# A minibinder against the S subunit of a type I restriction enzyme

An isoleucine sits in a loop of the target, offering a hydrophobic side chain in a site rich in asparagine, lysine and threonine. The target is the S subunit of a type I restriction enzyme from Bacillota, and the binder is a 69-residue minibinder that meets it mainly through β-strands.

Target sequence: MAKIAFLEDVCDILDSQRVPVTAKDRTKGIYPYYGANGIQDYVDDYIFDDELVLLAEDGGNFGSKDRPIAYRVSGKCWVNNHAHVLKAKDCIDVDYLCYSIMFYDVSSMVNGATRQKLNQATMRKMLIPLPSIERQLEIVANLDKATHTIDLCNAILEKLDLLVKSRFVEMFGEPSANPNKFAIVPFENVVQYMGDIGSNGANKVVVEHLNMKDEEDYALMVRFLNFTKNDFSQDVKYISKESYDFFKKSQIFGGELVFCKIGSAGLNYVMPYLNRPVSLGLNQIMVRINDKILMPYLYQYLHTEYGELLISGCINGAVTKSITKTELKKIPLMLPPINLQQQFAAFVEQTDKSKLAVKQVLEKAETLKKALMQEYFG

Starting binder: MYEFVEDDDARHYRSDDGIFIFIEPDEEQDGLYEATVYRLDEETGDMEIIRFKFVTEDEIEEFVEEVLR

Modelled complex:
């Protein structure tokens, strides 16, 4: 039995008080300077000192199901002309207002082919469910609980990553200094096989056999997108057995280190074990290691500041960044005795179990929050 | 708009919208080049081949301008 209200009836729109200032005209300070999608800078003065909701006017995350178009601000701040400034009236809680509009479907309300804009006249007519204040605060409390759980899970995941990095330095020392004087060997000395889809033949032959499809088939053809999203089940591509057999030199069995070749050159991930045929797609170099090194050690070494510096030194090209197998093979590796690597790998395994448990809680909290948002705001 | 880079036997052309062209001599056909056109999603690293053609040296510039227009 909640009534519906127009946005203009539940808040004051303070857009007339906004002042855009170009970056070179801003004086650095402590007060946040907001735009469509959050803080753009910090300045030495403010125009608002209040509890507000900012709603993107242009350049926002319009159409996104994962990124909100509105956010809360508190205290002294400055706002440019790319965000609408909303002050909740007495009939609506400011946090409730923010939740009610942050994922509002504005697809029919925005203008422009290349730069979408939600103008003030259209925004004023957004429909907001407006229950009693008591019900609003109850809704906020439930959504805040889910939001807090999500934030806590993400913070724990970050700390677990830092713990692994700290343990690495504790056991092996900083790689740049090599204080324990471990052997330094080129990366190729620990490589069993390094290849890419081009290892199967010239581009003309690859083009003839590369027939990725959305429909399930014999083999999954892994793309770098699958690693960056950690998604090997939903947004995936498949190839036939004939193509899989043709791309014999780039078949993936699990546990390989995979690098991006072009664009995000040098980013890398370890291939999970999927227990099915897998083939390496375009724009990737795969590395299968030999018995001189363990992947948990190698991966963490490459992700130290020094390791990242070494990888960045392999990157070529002014316009399009790229990395080659030849450059990767030359990376110097600090190579401790295998027994120390085994101790580190055991530590990483325990940390990964903890991360898995936290990710499961995170997924449930995200699902709950989405379900509550759907229930409360439609 | 595009940039040209020549590196050994290869030529690379890239637009600001994520299209790039890789031109390499064909190993089997003297005087011909393999022109492979890629679309790169720079945020994800996802890449696809959107066009392939054999071109002569004289045809390279025309092909590049046709693709990048």
């Amino acid at each position: 039995m909640a009534k519906i209200a127009f946005l203009e009836d539940v808040c004051d729109i303070l857009d007339s008080q906004r002042v855009p200032v170009t970056a070179k005209d801003r004086t650095k300070g402590i007060y946040p300077y907001y735009g469509a999608n959050g803080i753009q800078d910090y300045v030495d003065d403010y125009i608002f000192d209040d509890e507000l909701v900012l709603l993107a006017e242009d350049g926002g995350n319009f159409g996104s199901k994962d990124r909100p178009i509105a956010y809360r601000v508190s205290g002294k701040c400055w706002v440019n002309n790319h965000a609408h400034v909303l002050k909740a009236k007495d009939c609506i809680d400011v946090d409730y207002l923010c939740y009610s509009i942050m994922f509002y479907d504005v697809s029919s309300m925005v203008n422009g082919a290349t730069r979408q804009k939600l103008n003030q006249a259209t925004m004023r007519k957004m429909l907001i469910p407006l229950p009693s204040i008591e019900r609003q605060l109850e809704i906020v409390a439930n959504l805040d609980k889910a939001t807090h759980t999500i934030d806590l899970c993400n913070a724990i995941l970050e700390k677990l990553d830092l713990l692994v990095k700290s343990r690495f330095v504790e056991m092996f020392g900083e790689p740049s200094a090599n204080p324990n004087k471990f052997a330094i060997v080129p990366f190729e000395n620990v490589v069993q096989y390094m290849g890419d889809i081009g290892s199967n033949g010239a581009n003309k032959v690859v083009v003839e056999h590369l027939n990725m499809k959305d429909e399930e088939d014999y083999a999954l053809m892994v793309r770098f997108l699958n690693f960056t999203k950690n998604d090997f089940s939903q947004d995936v591509k498949y190839i036939s057995k004939e193509s899989y057999d043709f791309f014999k030199k780039s078949q993936i069995f699990g546990g390989e280190l995979v690098f991006c070749k072009i664009g995000s050159a040098g980013l890398n991930y370890v291939m999970p074990y999927l227990n099915r045929p897998v083939s390496l797609g375009l724009n990737q170099i795969m590395v299968r290691i030999n018995d001189k090194i363990l992947m948990p050690y190698l991966y963490q070494y490459l992700h130290t500041e020094y390791g990242e510096l070494l990888i960045s030194g392999c990157i070529n090209g002014a316009v399009t960044k790229s990395i080659t197998k030849t450059e990767l093979k030359k990376i110097p590796l600090m190579l401790p005795p295998i027994n120390l690597q085994q101790q580190f790998a055991a530590f990483v395994e325990q940390t990964d179990k903890s991360k898995l448990a936290v990710k499961q809680v995170l997924e449930k909290a995200e699902t709950l929050k989405k379900a509550l948002m759907q229930e409360y705001f439609g | 708009m595009y940039e040209f880079v020549e590196d050994d036997d290869a030529r690379h052309y890239r637009s600001d919208d994520g299209i790039f062209i890789f031109i390499e001599p064909d190993e089997e056909q003297d005087g011909l080049y393999e022109a492979t056109v890629y679309r790169l999603d720079e945020e994800t690293g996802d890449m696809e081949i959107i066009r392939f053609k054999f071109v002569t040296e004289d045809e390279i510039e025309e092909f590049v301008e046709e693709v990048l227009r």

All structures and binding outcomes here are computational estimates, and none has been measured.

The isoleucine is I262, and in the starting model the binder's F20, L40 and M47 gather around it. The binder's fifth strand also reaches target residues R223, L225 and N283, while its first two strands touch the target loop carrying V319 and T320. Throughout, three-digit positions belong to the target and lower ones to the binder. Each design is made from the current lead, the best design so far, and is compared with it.

## The V319 loop and the surface around I262

Modelling R14->Q suggests poorer binding to the target. In the current lead, R14 extends from the second strand to lie against target V319 and T320. Glutamine is shorter and uncharged, so it may not reach this loop as well, although the variant cannot be placed reliably enough to check. The starting binder remains the lead.

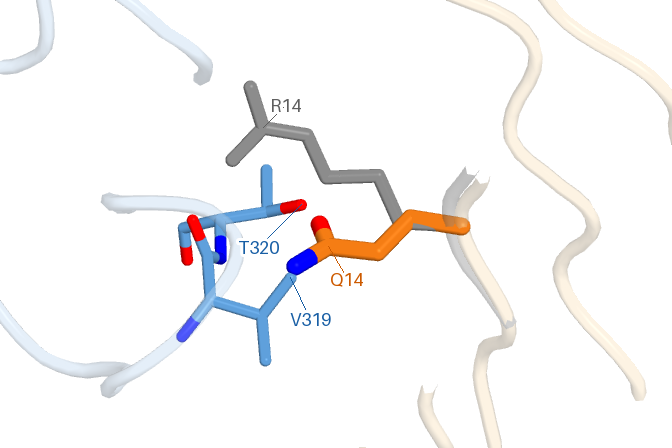
R14->Q is laid onto the earlier design's pose beside target V319 and T320, with the old side chain gray, the new one orange and target residues blue. Throughout, dashed lines are the polar contacts of just the one model drawn; the text goes by what most predictions agree on, which may be fewer bonds.

The design with L40->H and D46->E is predicted to be a far worse binder than the current lead. L40 rests on target I262, while D46 forms a salt bridge with R223 and touches L225. The variant has no dependable bound arrangement. A polar ring beside the isoleucine or a longer acid at the salt bridge could be responsible, and neither change is kept.

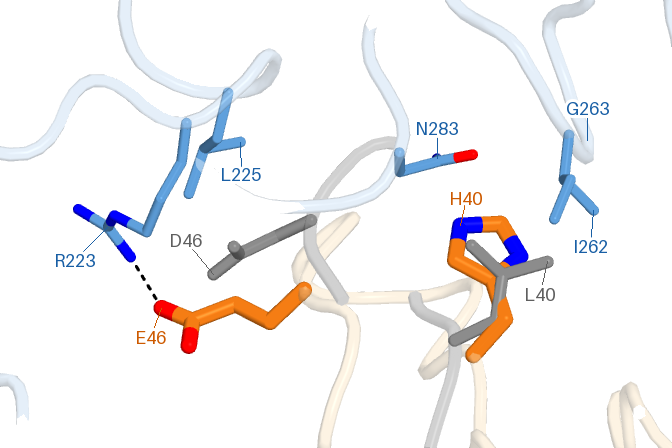
L40->H and D46->E are shown with target R223, L225, I262 and N283.

With M47->P and I49->M, the computed association with the target is much weaker than in the current lead. Both positions lie in the fifth strand, where M47 contacts target I262 and N283, and I49 contacts V207. Proline lacks a backbone NH and tends to distort strands, while methionine gives up isoleucine's strand-friendly branching. Either may explain why the model finds no convincing placement, and both are dropped.

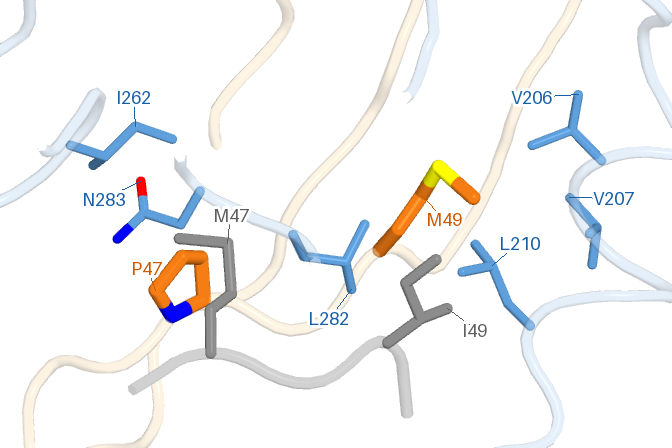
M47->P and I49->M appear with target V207, L210, I262 and N283.

The prediction for D46->S points to poorer binding. Serine cannot replace the charge that D46 presents to target R223, and it offers less surface to L225. The variant's position on the target is uncertain, so this explanation is an inference, but the single change does show a preference for aspartate over serine. D46 stays.

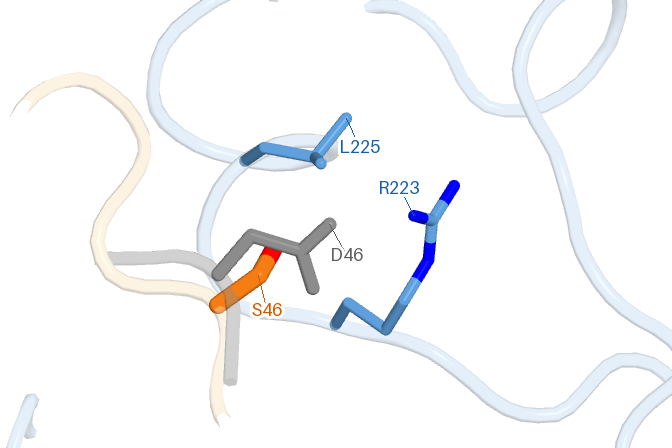
D46->S is shown beside target R223 and L225.

## The fifth strand and the outlying contacts

The design with D26->E and G45->A looks like neither a better nor a worse binder than the current lead in the model. D26 has a salt bridge with target K204, whereas E26 finds no lasting partner. A45 keeps glycine's backbone hydrogen bond to N283 and adds contact with F224. Elsewhere, the binder's E28 loses its salt bridge to K204, R14 leaves T320 and D46 leaves L225. Gains and losses may cancel, and the lead is unchanged.

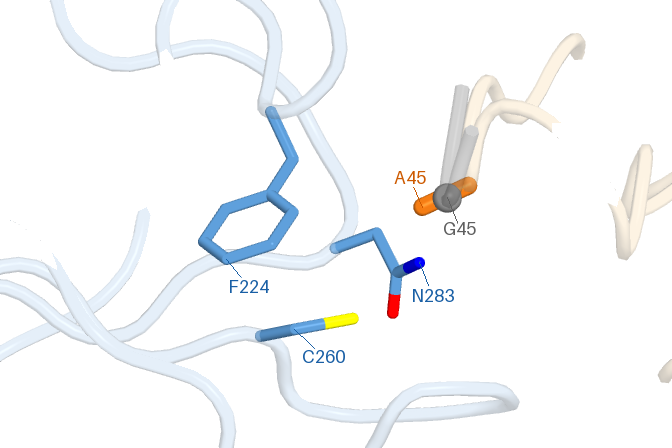
G45->A is shown with target F224, C260 and N283.

Modelling R39->E with D58->E suggests essentially unchanged binding. Position 39 in the fourth strand and position 58 in the helix make no consistent target contact before or after, which probably explains why even a charge reversal is tolerated. The binder's I49 picks up target L210 and R14 loses T320. Neither change is carried forward.

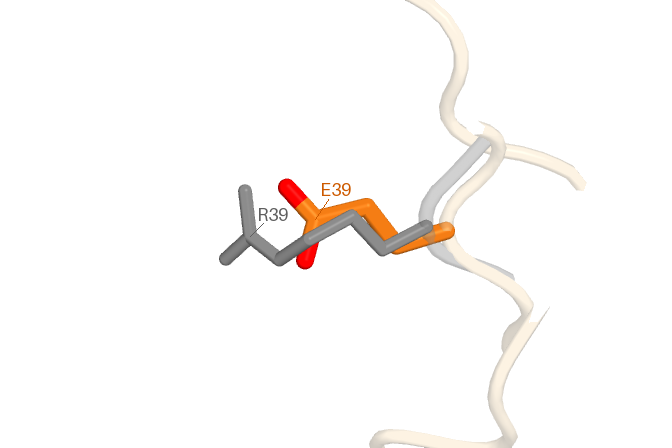
R39->E is shown with no target residue near enough to draw.

The design combining R14->Q and M47->H is expected to bind far worse than the current lead. It alters both the arginine at target V319 and T320 and the methionine at I262 and N283, and it yields no trustworthy complex. R14->Q alone costs less, which suggests that histidine adds a penalty, perhaps because its rigid ring fits poorly where a flexible chain lay. Both changes are discarded.

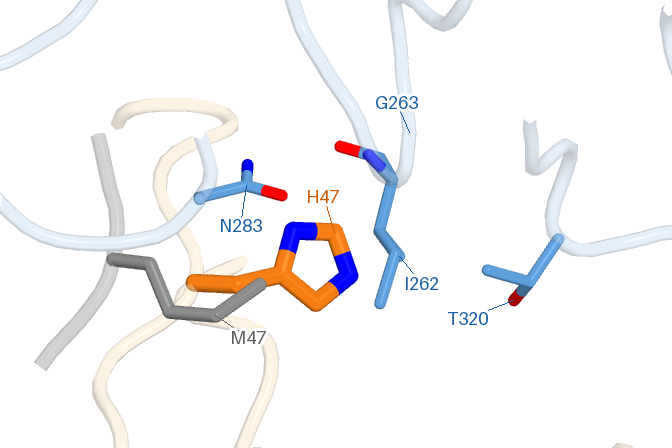
M47->H appears among target I262, G263, N283 and T320.

With D9->E and G45->D, the predicted hold on the target is stronger than in the current lead. D9 has no stable contact, but the longer E9 forms a salt bridge with target K261, touches T324 and hydrogen bonds to the backbone of K325, though it also approaches the like charge of D196.

D45 retains the backbone bond to N283, fits against F224, C260 and S264, and hydrogen bonds to both the side chain and backbone of S264. A hydroxyl and a backbone NH are natural partners for a carboxylate. The binder's F52 also gains N203, while R14 loses T320. Either change could supply the benefit, and both enter the new lead.

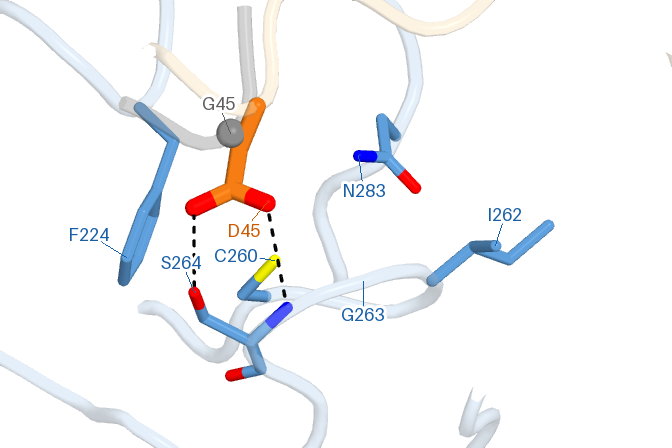
G45->D is shown with target F224, C260, S264 and N283.

The calculation for T44->D indicates about the same binding. Threonine and aspartate both lean on target L225 from a binder loop, and the added charge finds no partner. This contact seems to accept either small polar residue, and the lead keeps T44.

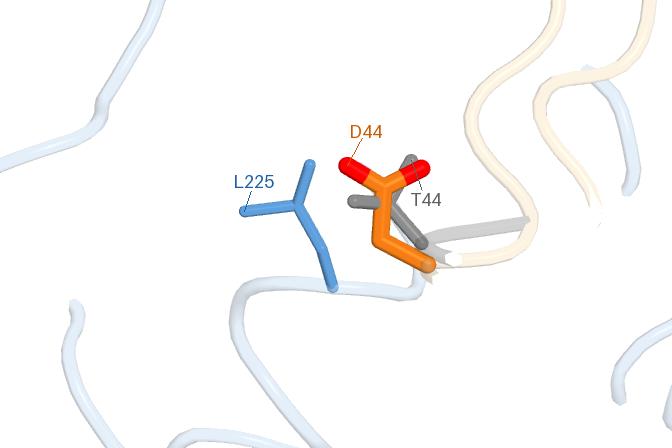
T44->D is shown next to target L225.

The design with D45->S and F52->Q is modelled as a worse binder than the current lead. S45 still touches target F224 and keeps the backbone bond to N283, but it loses C260 and all contact with S264. Q52 lies against V207 instead of N203 and K204, while the binder's T36 and E34 gain packing on those two residues. Losing the S264 hydrogen bonds is a plausible cause, though the change at 52 may contribute. Neither is kept.

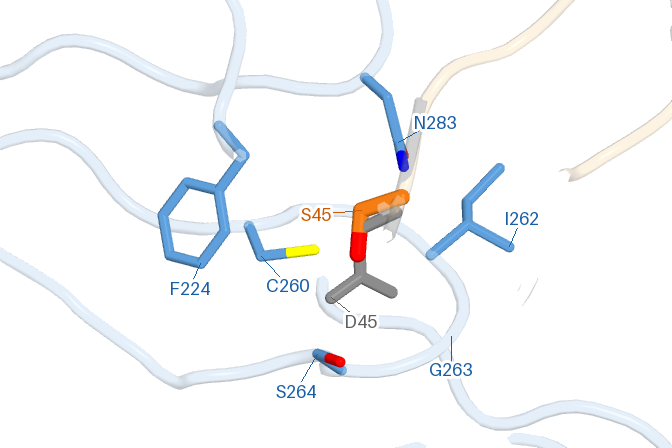
D45->S appears with target F224, C260, S264 and N283.

## The I262 patch and the N203 helix

With F20->I, computed binding is stronger than in the current lead. F20 touches both target I262 and T320 in that lead, whereas I20 touches only I262. The binder's E3 meanwhile gains contact with A318 and a hydrogen bond to the backbone of T320. Isoleucine suits a strand and preserves the hydrophobic contact, and its smaller size may let the target loop settle against E3. This design becomes the lead.

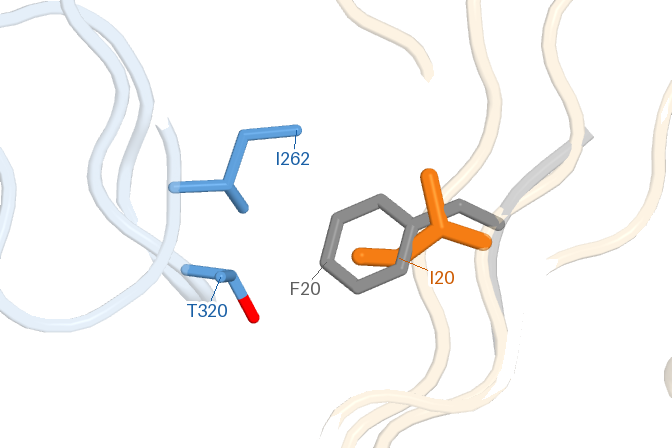
F20->I is shown with target I262 and T320.

Modelling Y38->F suggests little difference in binding. Removing the hydroxyl removes a hydrogen bond to target N203, leaving a ring that only grazes N203 and L282. The binder's T36 gains packing on N203, but F52 loses it, and E34 and E9 lose their hydrogen bonds to the backbones of N203 and K325. The contacts do not explain why these losses cost so little. The lead keeps Y38.

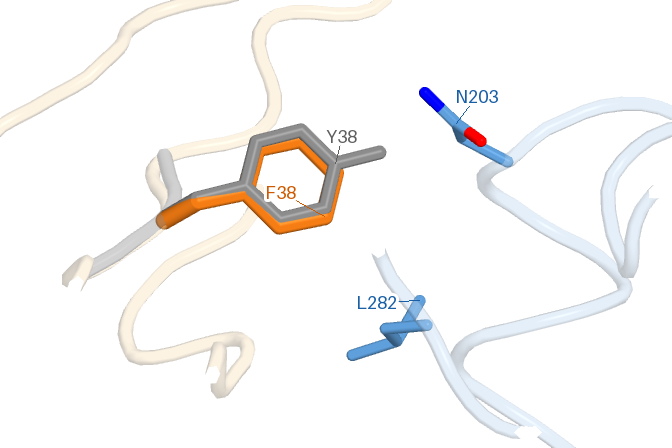
Y38->F is shown beside target N203 and L282.

The design with M47->Q and F52->V is predicted to be a better binder than the current lead. Q47 stays against target N283 but gives up I262, and V52 stays against N203 and K204 but gives up V207. The binder's E34 gains contact with A202 and T36 with N203, while E9 loses its bond to the K325 backbone and E28 its salt bridge with K204.

Glutamine has roughly methionine's reach and flexibility, with an amide that suits a neighbouring asparagine. The compact valine may let the binder's sheet sit closer to the N203 helix. The two effects cannot be separated here, and both changes pass into the new lead.

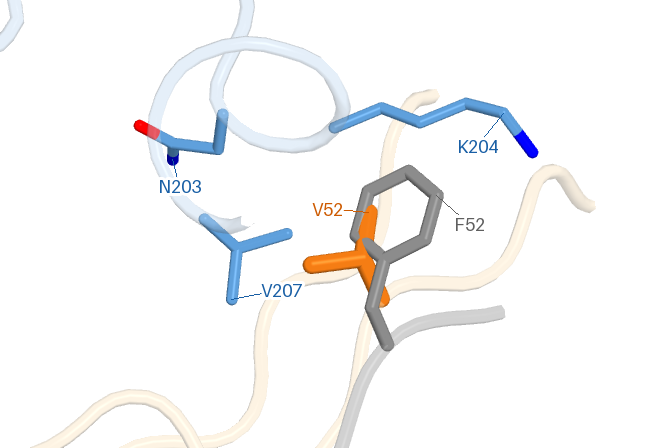
F52->V appears with target N203, K204 and V207.

With D7->N and Y38->F, the modelled interaction is weaker than in the current lead. Position 7 loses its charge and moves from target T324 to N316, while position 38 trades its hydrogen bond to N203 for contact with I262. Nearby binder contacts rearrange: D8 lets go of T326 and E3 of G317, while V5 meets G317, E9 bonds to T326 and R14 touches V319. Since Y38->F alone is neutral in the previous lead, D7->N is a reasonable suspect, but the background has changed too. Both are dropped.

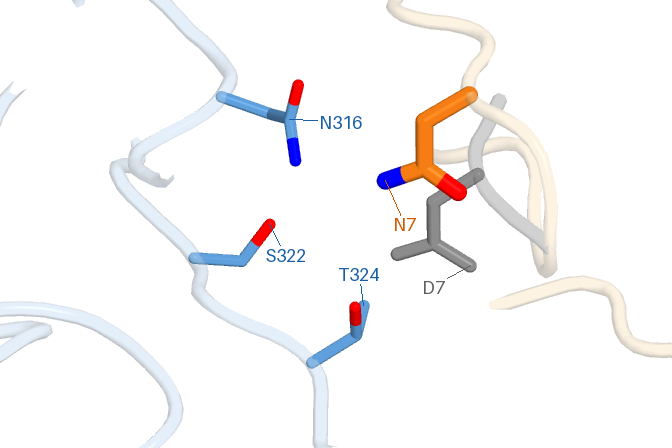
D7->N is shown with target N316, S322 and T324.

The prediction for Y38->F with E48->H suggests poorer binding. F38 again exchanges the N203 hydrogen bond for contact with target I262. E48 only brushes L282, and H48 has no persistent contact. Farther away, the binder's D7 leaves T324, and D8 and R14 lose hydrogen bonds to T326 and the T320 backbone, although V5 gains G317 and H12 engages T320. The cost may come from histidine at 48, or the tyrosine hydroxyl may matter more in this lead. Neither change is adopted.

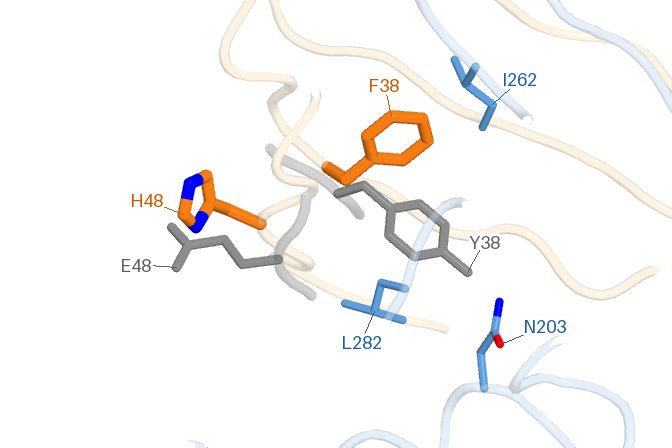
Y38->F and E48->H appear with target N203, I262 and L282.

The design with F22->W and Q47->D looks like a worse binder than the current lead in the model. F22 has no regular target contact, while the larger W22 reaches I262. D47 keeps contact with N283 and adds L282, and the binder's E9 regains its bond to the K325 backbone. These added contacts do not account for the decline. Tryptophan may crowd the patch, or aspartate may be costly to shield from water beside a leucine. The lead stands.

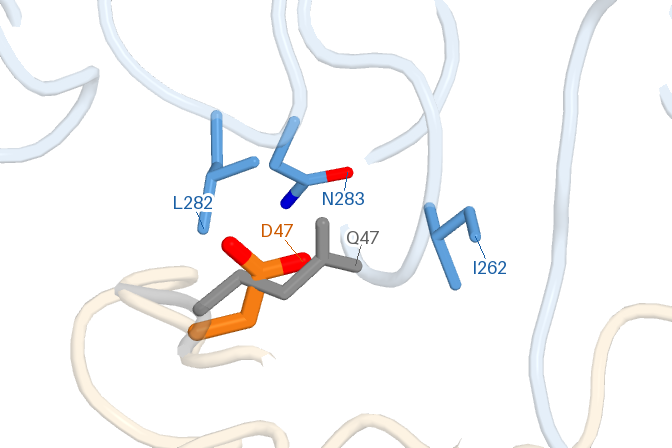
Q47->D is shown with target I262, L282 and N283.

## The whole interface

The best design overall carries D9->E, F20->I, G45->D, M47->Q and F52->V. It is predicted to bind far better than the starting binder, and its interface is modelled with confidence.

Final binder: MYEFVEDDEARHYRSDDGIIIFIEPDEEQDGLYEATVYRLDEETDDQEIIRVKFVTEDEIEEFVEEVLR

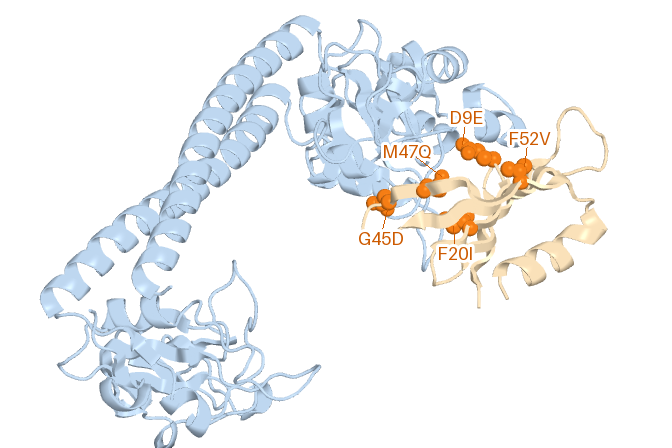
The final complex is shown with the target pale blue, the binder pale orange and the side chains that differ from the start as orange spheres.

The predictions favor a compact hydrophobic patch surrounded by well-placed polar groups. Aliphatic side chains at binder positions 20 and 40 cover target I262, with isoleucine preferred to phenylalanine at 20. Along the fifth strand, the favored set is aspartate at 45 for S264, aspartate at 46 for R223, a flexible neutral glutamine at 47 for N283, and branched hydrophobic residues at 49 and 52 for the helix carrying N203, K204 and V207. Of these strand positions, only 46 is tested alone.

Around that centre, the best model uses the binder's E24, E34, T36 and Y38 to hydrogen bond with target N203. E3 and R14 hold the backbone of the loop around T320, D7 and D8 meet T324 and T326, and glutamate at 9 reaches K261.

The predictions argue against glutamine at 14 and serine at 46. On the evidence of paired changes, they also discourage proline, histidine or aspartate at 47, histidine at 40 and tryptophan at 22. They favor keeping the acids at 7, 45 and 46 and the aliphatic cover on I262, without bringing further aromatic rings onto it.